A nanobody against a GIN domain-containing protein

The target was an auto-transporter adhesin head GIN domain-containing protein, possibly a single domain of it, with this sequence: MKIRIRGNSIRYRLDKADIATLEVQGKVEEETCIGAGALHFCIRARADIQQPAIRLEGTAVHLSIPAEQLQAWTGSNLTGFDAVITNPDGSVLKLLVEKDFKCLTERDEDESQAFDNPLNGHTC

The binder was a nanobody (VHH) of 116 residues, which started as: EVQLVESGGGLVQPGRSLTLSCAASGFTSGINFVGWYRQAPGKQRELVAAIWNGMTYWADSVKGRFTISRDNAKNSIYLQMNSLRPEDTALYYCAAGRGIDDLAYWGQGTQVTVSS

Residues were numbered sequentially along each chain, without an antibody scheme. The site combined a target helix bearing Glu68, Gln69, Ala72 and Trp73, a strand from Thr79 to Ala83, and loops carrying Gln51, Pro52 and Leu78. The starting binder met it mainly through CDR2, its second complementarity-determining region, while framework residues Leu47, Asp60 and Lys63 also reached the target.

Each variant was made from, and compared with, the baseline, meaning the best design so far. All structures and binding effects were computed estimates that only experiments could confirm.

Applied to the starting design, serine in place of Gly54 was predicted to be binding-neutral. The glycine, in CDR2, only grazed target Gln51, Asp82 and Ala83. Serine did the same and also brushed target Pro52, without forming any substantial contact. The baseline was unchanged.

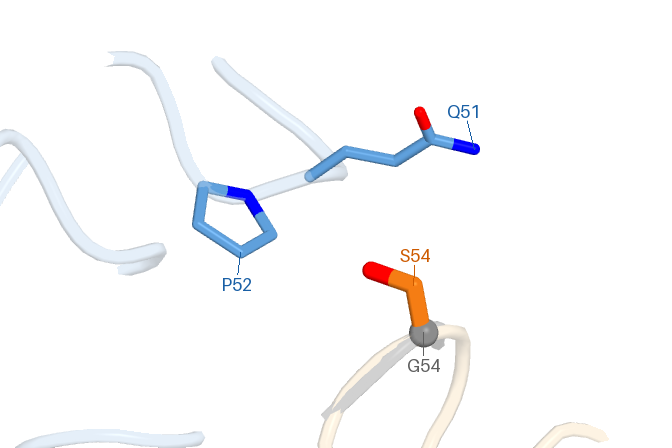
Serine (orange) in place of Gly54 (gray), with target Gln51 and Pro52 in blue. Only one of the repeated predictions is pictured each time, with dashes for its possible hydrogen bonds; the discussion ignores those that don't recur across predictions.

In this binder, glutamine in place of Trp52 together with leucine in place of Met55 sharply reduced predicted binding. Trp52 had lain against Glu68, Gln69 and Ala72 of the target helix, and Met55 among target Pro52, Ile65, Gln69 and Phe81. The variant could not be placed reliably and was dropped. Lost packing was a plausible cause, but the mutations' effects could not be separated.

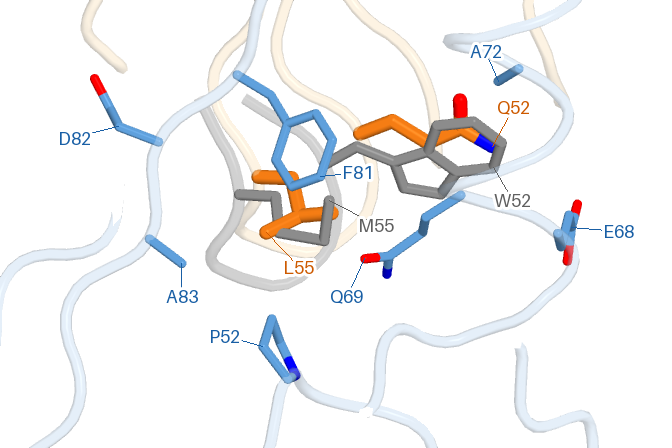
Glutamine in place of Trp52 and leucine in place of Met55, near target Pro52, Gln69, Ala72 and Phe81.

Modeling suggested that, with valine in place of Gly54 and asparagine in place of Met55, the binder lost much of its affinity. No dependable pose emerged, and neither mutation was kept. Polar asparagine may have suited the methionine's largely hydrophobic surroundings poorly, or branched valine may have strained the loop.

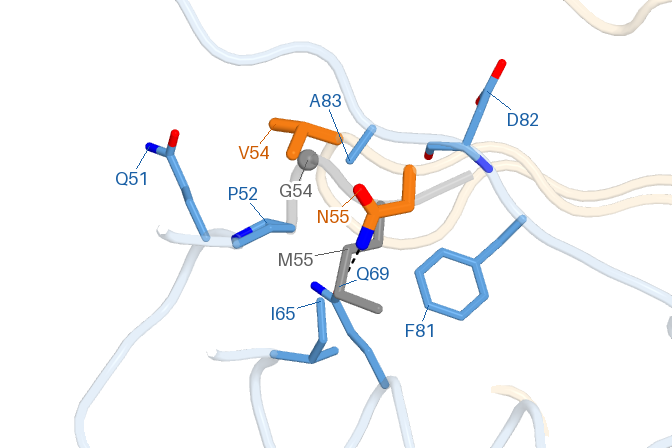
Valine in place of Gly54 and asparagine in place of Met55, near target Gln51, Pro52, Ile65 and Phe81.

Applied to the baseline, tyrosine in place of Trp58 disfavored binding in the model and was set aside. Trp58 had made backbone hydrogen bonds with target Thr79 and Gly80 while resting on Gly80, Phe81, Asp82, Leu96 and Glu98. A smaller ring probably covered this surface less well, although the variant's placement was uncertain.

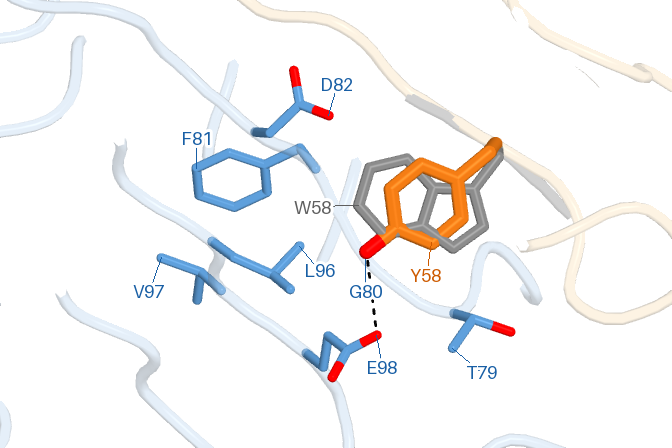
Tyrosine in place of Trp58, with target Thr79 to Asp82 and Leu96 to Glu98.

Leucine in place of Thr56, combined with phenylalanine in place of Trp58, greatly reduced computed binding, so the baseline stood. Both original residues had paired with the target strand through their backbones, Thr56 with target Asp82. Shrinking the ring may again have been costly, but the new contacts were unresolved and leucine's share was unknown.

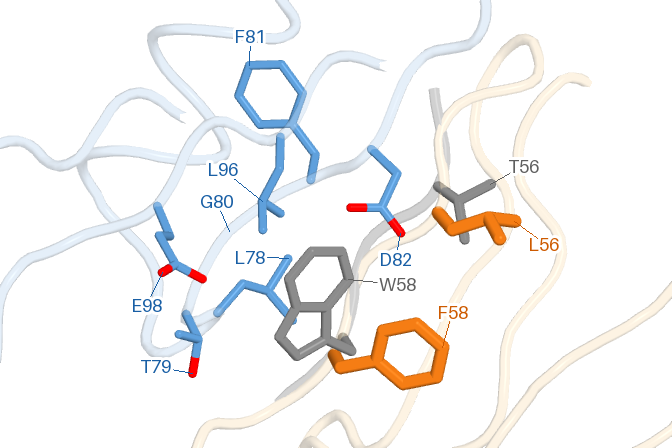
Leucine in place of Thr56 and phenylalanine in place of Trp58, with target Leu78 to Asp82, Leu96 and Glu98.

Modeling suggested that, with arginine in place of Gly54, the binder retained its affinity. Where glycine had scarcely reached target Gln51, arginine lay against it and formed a hydrogen bond. The cost of ordering and desolvating a long side chain may have offset that contact, and the mutation was not adopted.

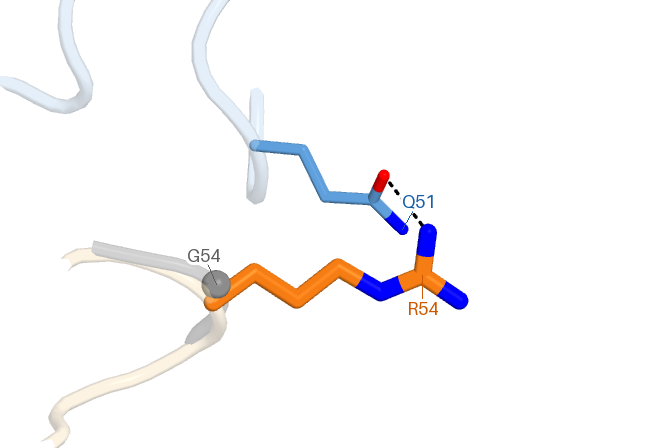
Arginine in place of Gly54, beside target Gln51.

Applied to the baseline, arginine in place of Thr56 was predicted to favor binding strongly. Arginine preserved threonine's backbone hydrogen bond with target Asp82, and its side chain now packed against the aspartate and formed a salt bridge. The backbone pairing presumably held the opposite charges close together. This variant became the baseline.

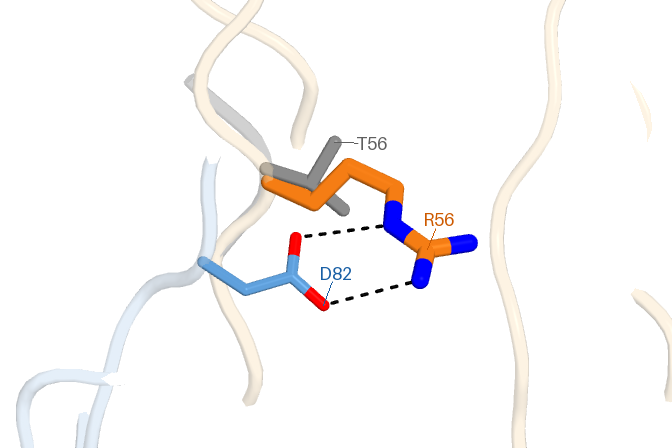
Arginine in place of Thr56, beside target Asp82.

In this binder, phenylalanine in place of Tyr57 boosted predicted binding and was carried forward with Arg56. Both rings sat against target Trp73, Leu78 and Phe81. In the baseline, Tyr57 and binder Asn53 had each hydrogen-bonded to target Gln69, and both bonds disappeared. The contacts alone therefore did not explain the gain; perhaps burying a hydroxyl among hydrophobic residues had cost more than its bond returned.

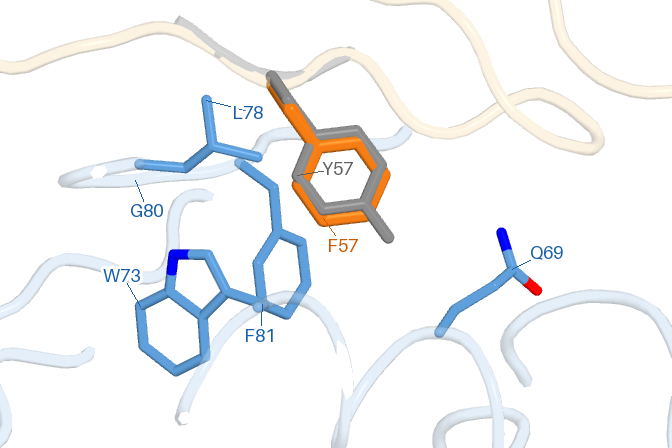
Phenylalanine in place of Tyr57, with target Gln69, Trp73, Leu78 and Phe81.

Modeling suggested that, with proline in place of Trp52, the binder lost a great deal of affinity. Proline touched target Gln69 but gave up tryptophan's backbone hydrogen bond to it, along with the packing against Glu68 and Ala72. Binder Asp60 also traded a hydrogen bond with target Thr79 for packing. The small, rigid residue apparently could not cover the helix, and Trp52 stayed.

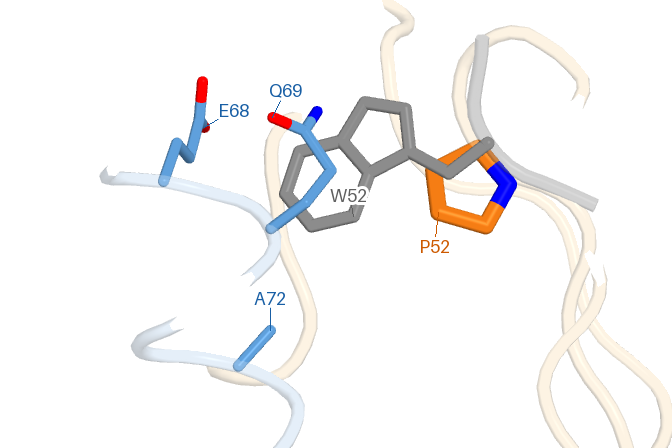
Proline in place of Trp52, with target Glu68, Gln69 and Ala72.

Applied to the baseline, lysine in place of Phe57 strongly disfavored computed binding and was discarded. The ring had nestled among target Trp73, Leu78 and Phe81, whereas the lysine variant had no trustworthy pose. A flexible, charged side chain was probably ill suited to this hydrophobic cluster.

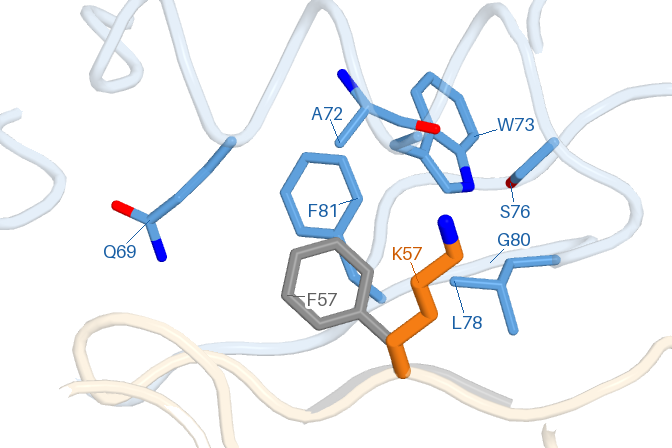
Lysine in place of Phe57, laid onto the baseline's pose, with target Trp73, Leu78 and Phe81.

In this binder, lysine in place of Trp52 with tryptophan in place of Met55 severely reduced predicted binding. The model gave no firm picture of what replaced the original contacts with the target helix and with target Pro52, Ile65 and Phe81. Losing a flat ring at position 52, crowding at position 55, or both could have been responsible. Neither mutation was retained.

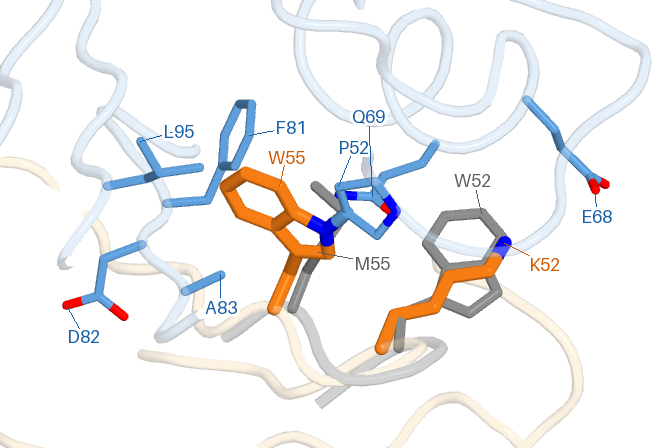
Lysine in place of Trp52 and tryptophan in place of Met55, near target Pro52, Glu68, Gln69 and Phe81.

Modeling suggested that, with threonine back in place of Arg56, the binder lost much of its affinity. The backbone hydrogen bond with target Asp82 survived, but the salt bridge and packing did not. This reversal supported crediting the earlier gain to the arginine side chain, which remained in the baseline.

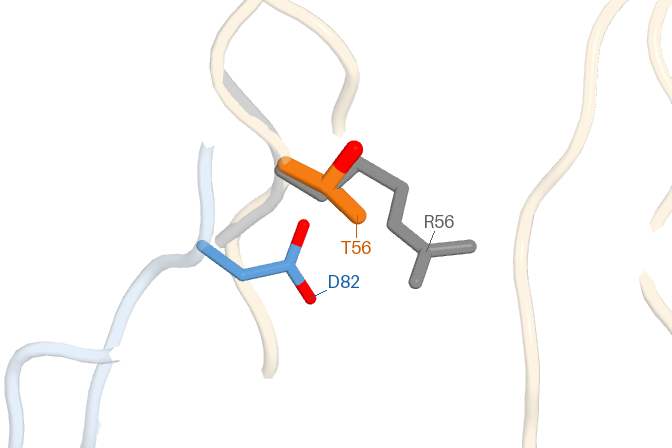
Threonine in place of Arg56, beside target Asp82.

Applied to the baseline, leucine in place of Asn53 was computed to be binding-neutral and was not taken up. Both residues merely skimmed target Gln50, Gln51 and Gln69, suggesting a tolerant position at the rim. Nearby, binder Met55 gained packing against target Gln69, while binder Trp52 lost its hydrogen bond to that residue.

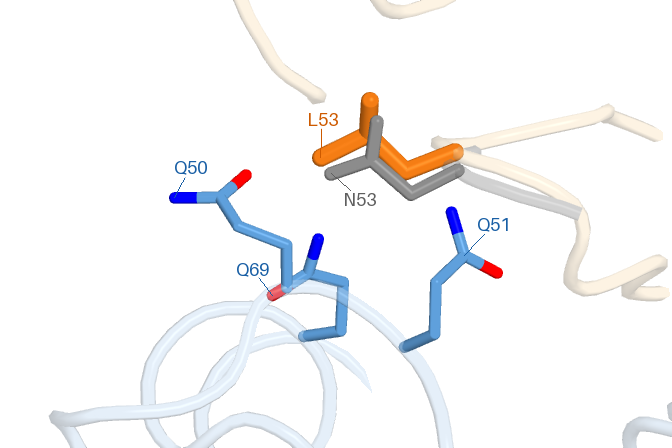
Leucine in place of Asn53, with target Gln50, Gln51 and Gln69.

Isoleucine in place of Phe57, together with valine in place of Ala59, greatly reduced predicted binding, leaving the baseline as it was. Isoleucine kept the contacts with target Leu78 and Phe81 but lost Trp73, and binder Met55 shifted its packing from target Ile65 to Gln69. Valine, like alanine, hardly touched target Asn77, Leu78 and Thr79. The contacts pointed toward position 57, although this pair alone could not establish that.

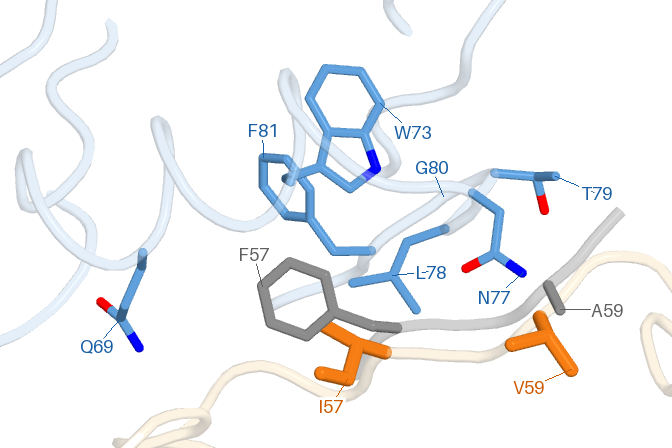
Isoleucine in place of Phe57 and valine in place of Ala59, with target Trp73 and Asn77 to Phe81.

Modeling suggested that, with serine in place of Gly54 and methionine in place of Ile100, the binder gained affinity. Serine made a hydrogen bond to target Gln51 that glycine lacked. In CDR3, isoleucine had only brushed target Ala72, whereas the longer methionine settled against both Ala72 and Leu78. Binder Met55 also regained packing with target Gln69. Serine alone had been neutral in the starting design, but methionine was never tested alone, so the credit went to the pair. Both entered the baseline.

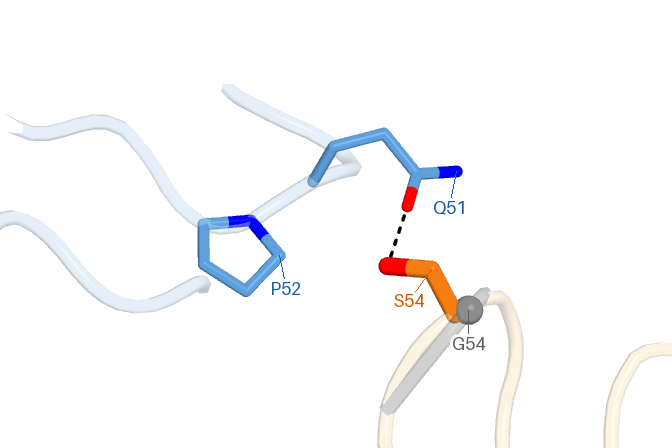
Serine in place of Gly54, with target Gln51 and Pro52.

Applied to this new baseline, isoleucine in place of Phe57 was predicted to disfavor binding strongly. Of the ring's target partners, it retained Leu78 and lost Trp73 and Phe81. Now isolated, the mutation suggested that hydrophobicity was not enough here, and that the reach and flat face of an aromatic ring mattered. Phe57 was kept.

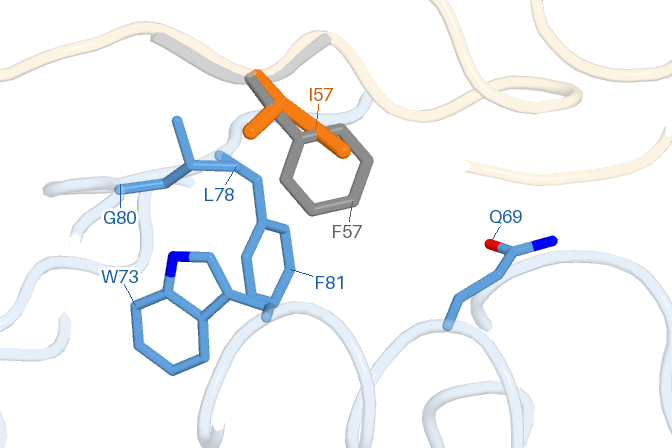
Isoleucine in place of Phe57, with target Trp73, Leu78 and Phe81.

In this binder, glutamine in place of Trp52 with glycine in place of Ser54 reduced computed binding, and the variant was dropped. Glutamine stayed against target Gln69 but lost the tryptophan's contacts with Glu68 and Ala72, while glycine removed the hydrogen bond to target Gln51. Either loss could have contributed.

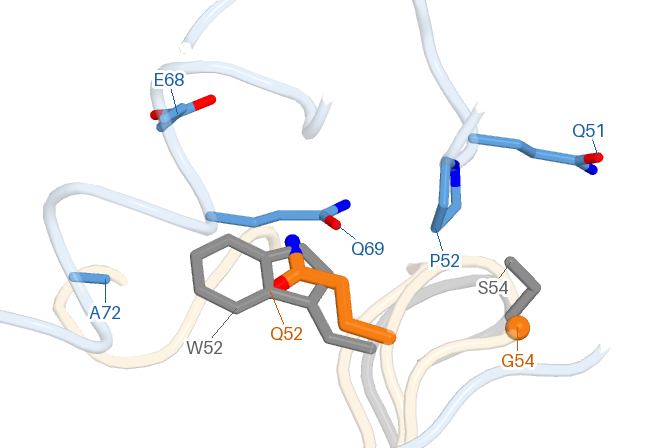
Glutamine in place of Trp52 and glycine in place of Ser54, with target Gln51, Glu68, Gln69 and Ala72.

The best design overall carried serine in place of Gly54, arginine in place of Thr56, phenylalanine in place of Tyr57 and methionine in place of Ile100. Its interface was modeled with confidence, and its predicted binding was far better than that of the start. Its sequence was: EVQLVESGGGLVQPGRSLTLSCAASGFTSGINFVGWYRQAPGKQRELVAAIWNSMRFWADSVKGRFTISRDNAKNSIYLQMNSLRPEDTALYYCAAGRGMDDLAYWGQGTQVTVSS

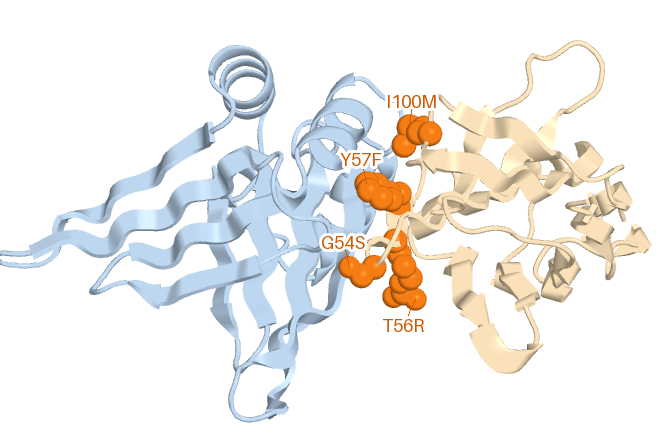
The whole final complex, with the target pale blue, the binder pale orange and the side chains that differ from the start as orange spheres.

The predictions favored a binder whose CDR2 paired, backbone to backbone, with target Thr79, Gly80 and Asp82, and placed suitable side chains along that pairing. They preferred arginine at binder position 56, opposite the charge of target Asp82; phenylalanine at 57, against target Trp73, Leu78 and Phe81; and tryptophan at 58, spanning the strand toward target Leu96. Around this core, binder Trp52 covered the target helix and Met55 lay among target Pro52, Ile65 and Phe81, although Met55 was never changed alone. Binder Ser54 and Met100 were favored as a pair, supplying a small hydrogen-bonding group for target Gln51 and a long hydrophobic chain for target Ala72 and Leu78. The framework contacts went untested by mutation.

The predictions argued against a charged or branched aliphatic residue at binder position 57, a smaller ring at 58, giving up the salt bridge at 56, and proline at 52. Every paired mutation that removed Trp52 or Met55 was also disfavored. Single mutations at positions 53 and 54 made little predicted difference, even when they added a hydrogen bond. On the whole, the models favored aromatic cover of the target's hydrophobic surface, with one well-placed positive charge beside it.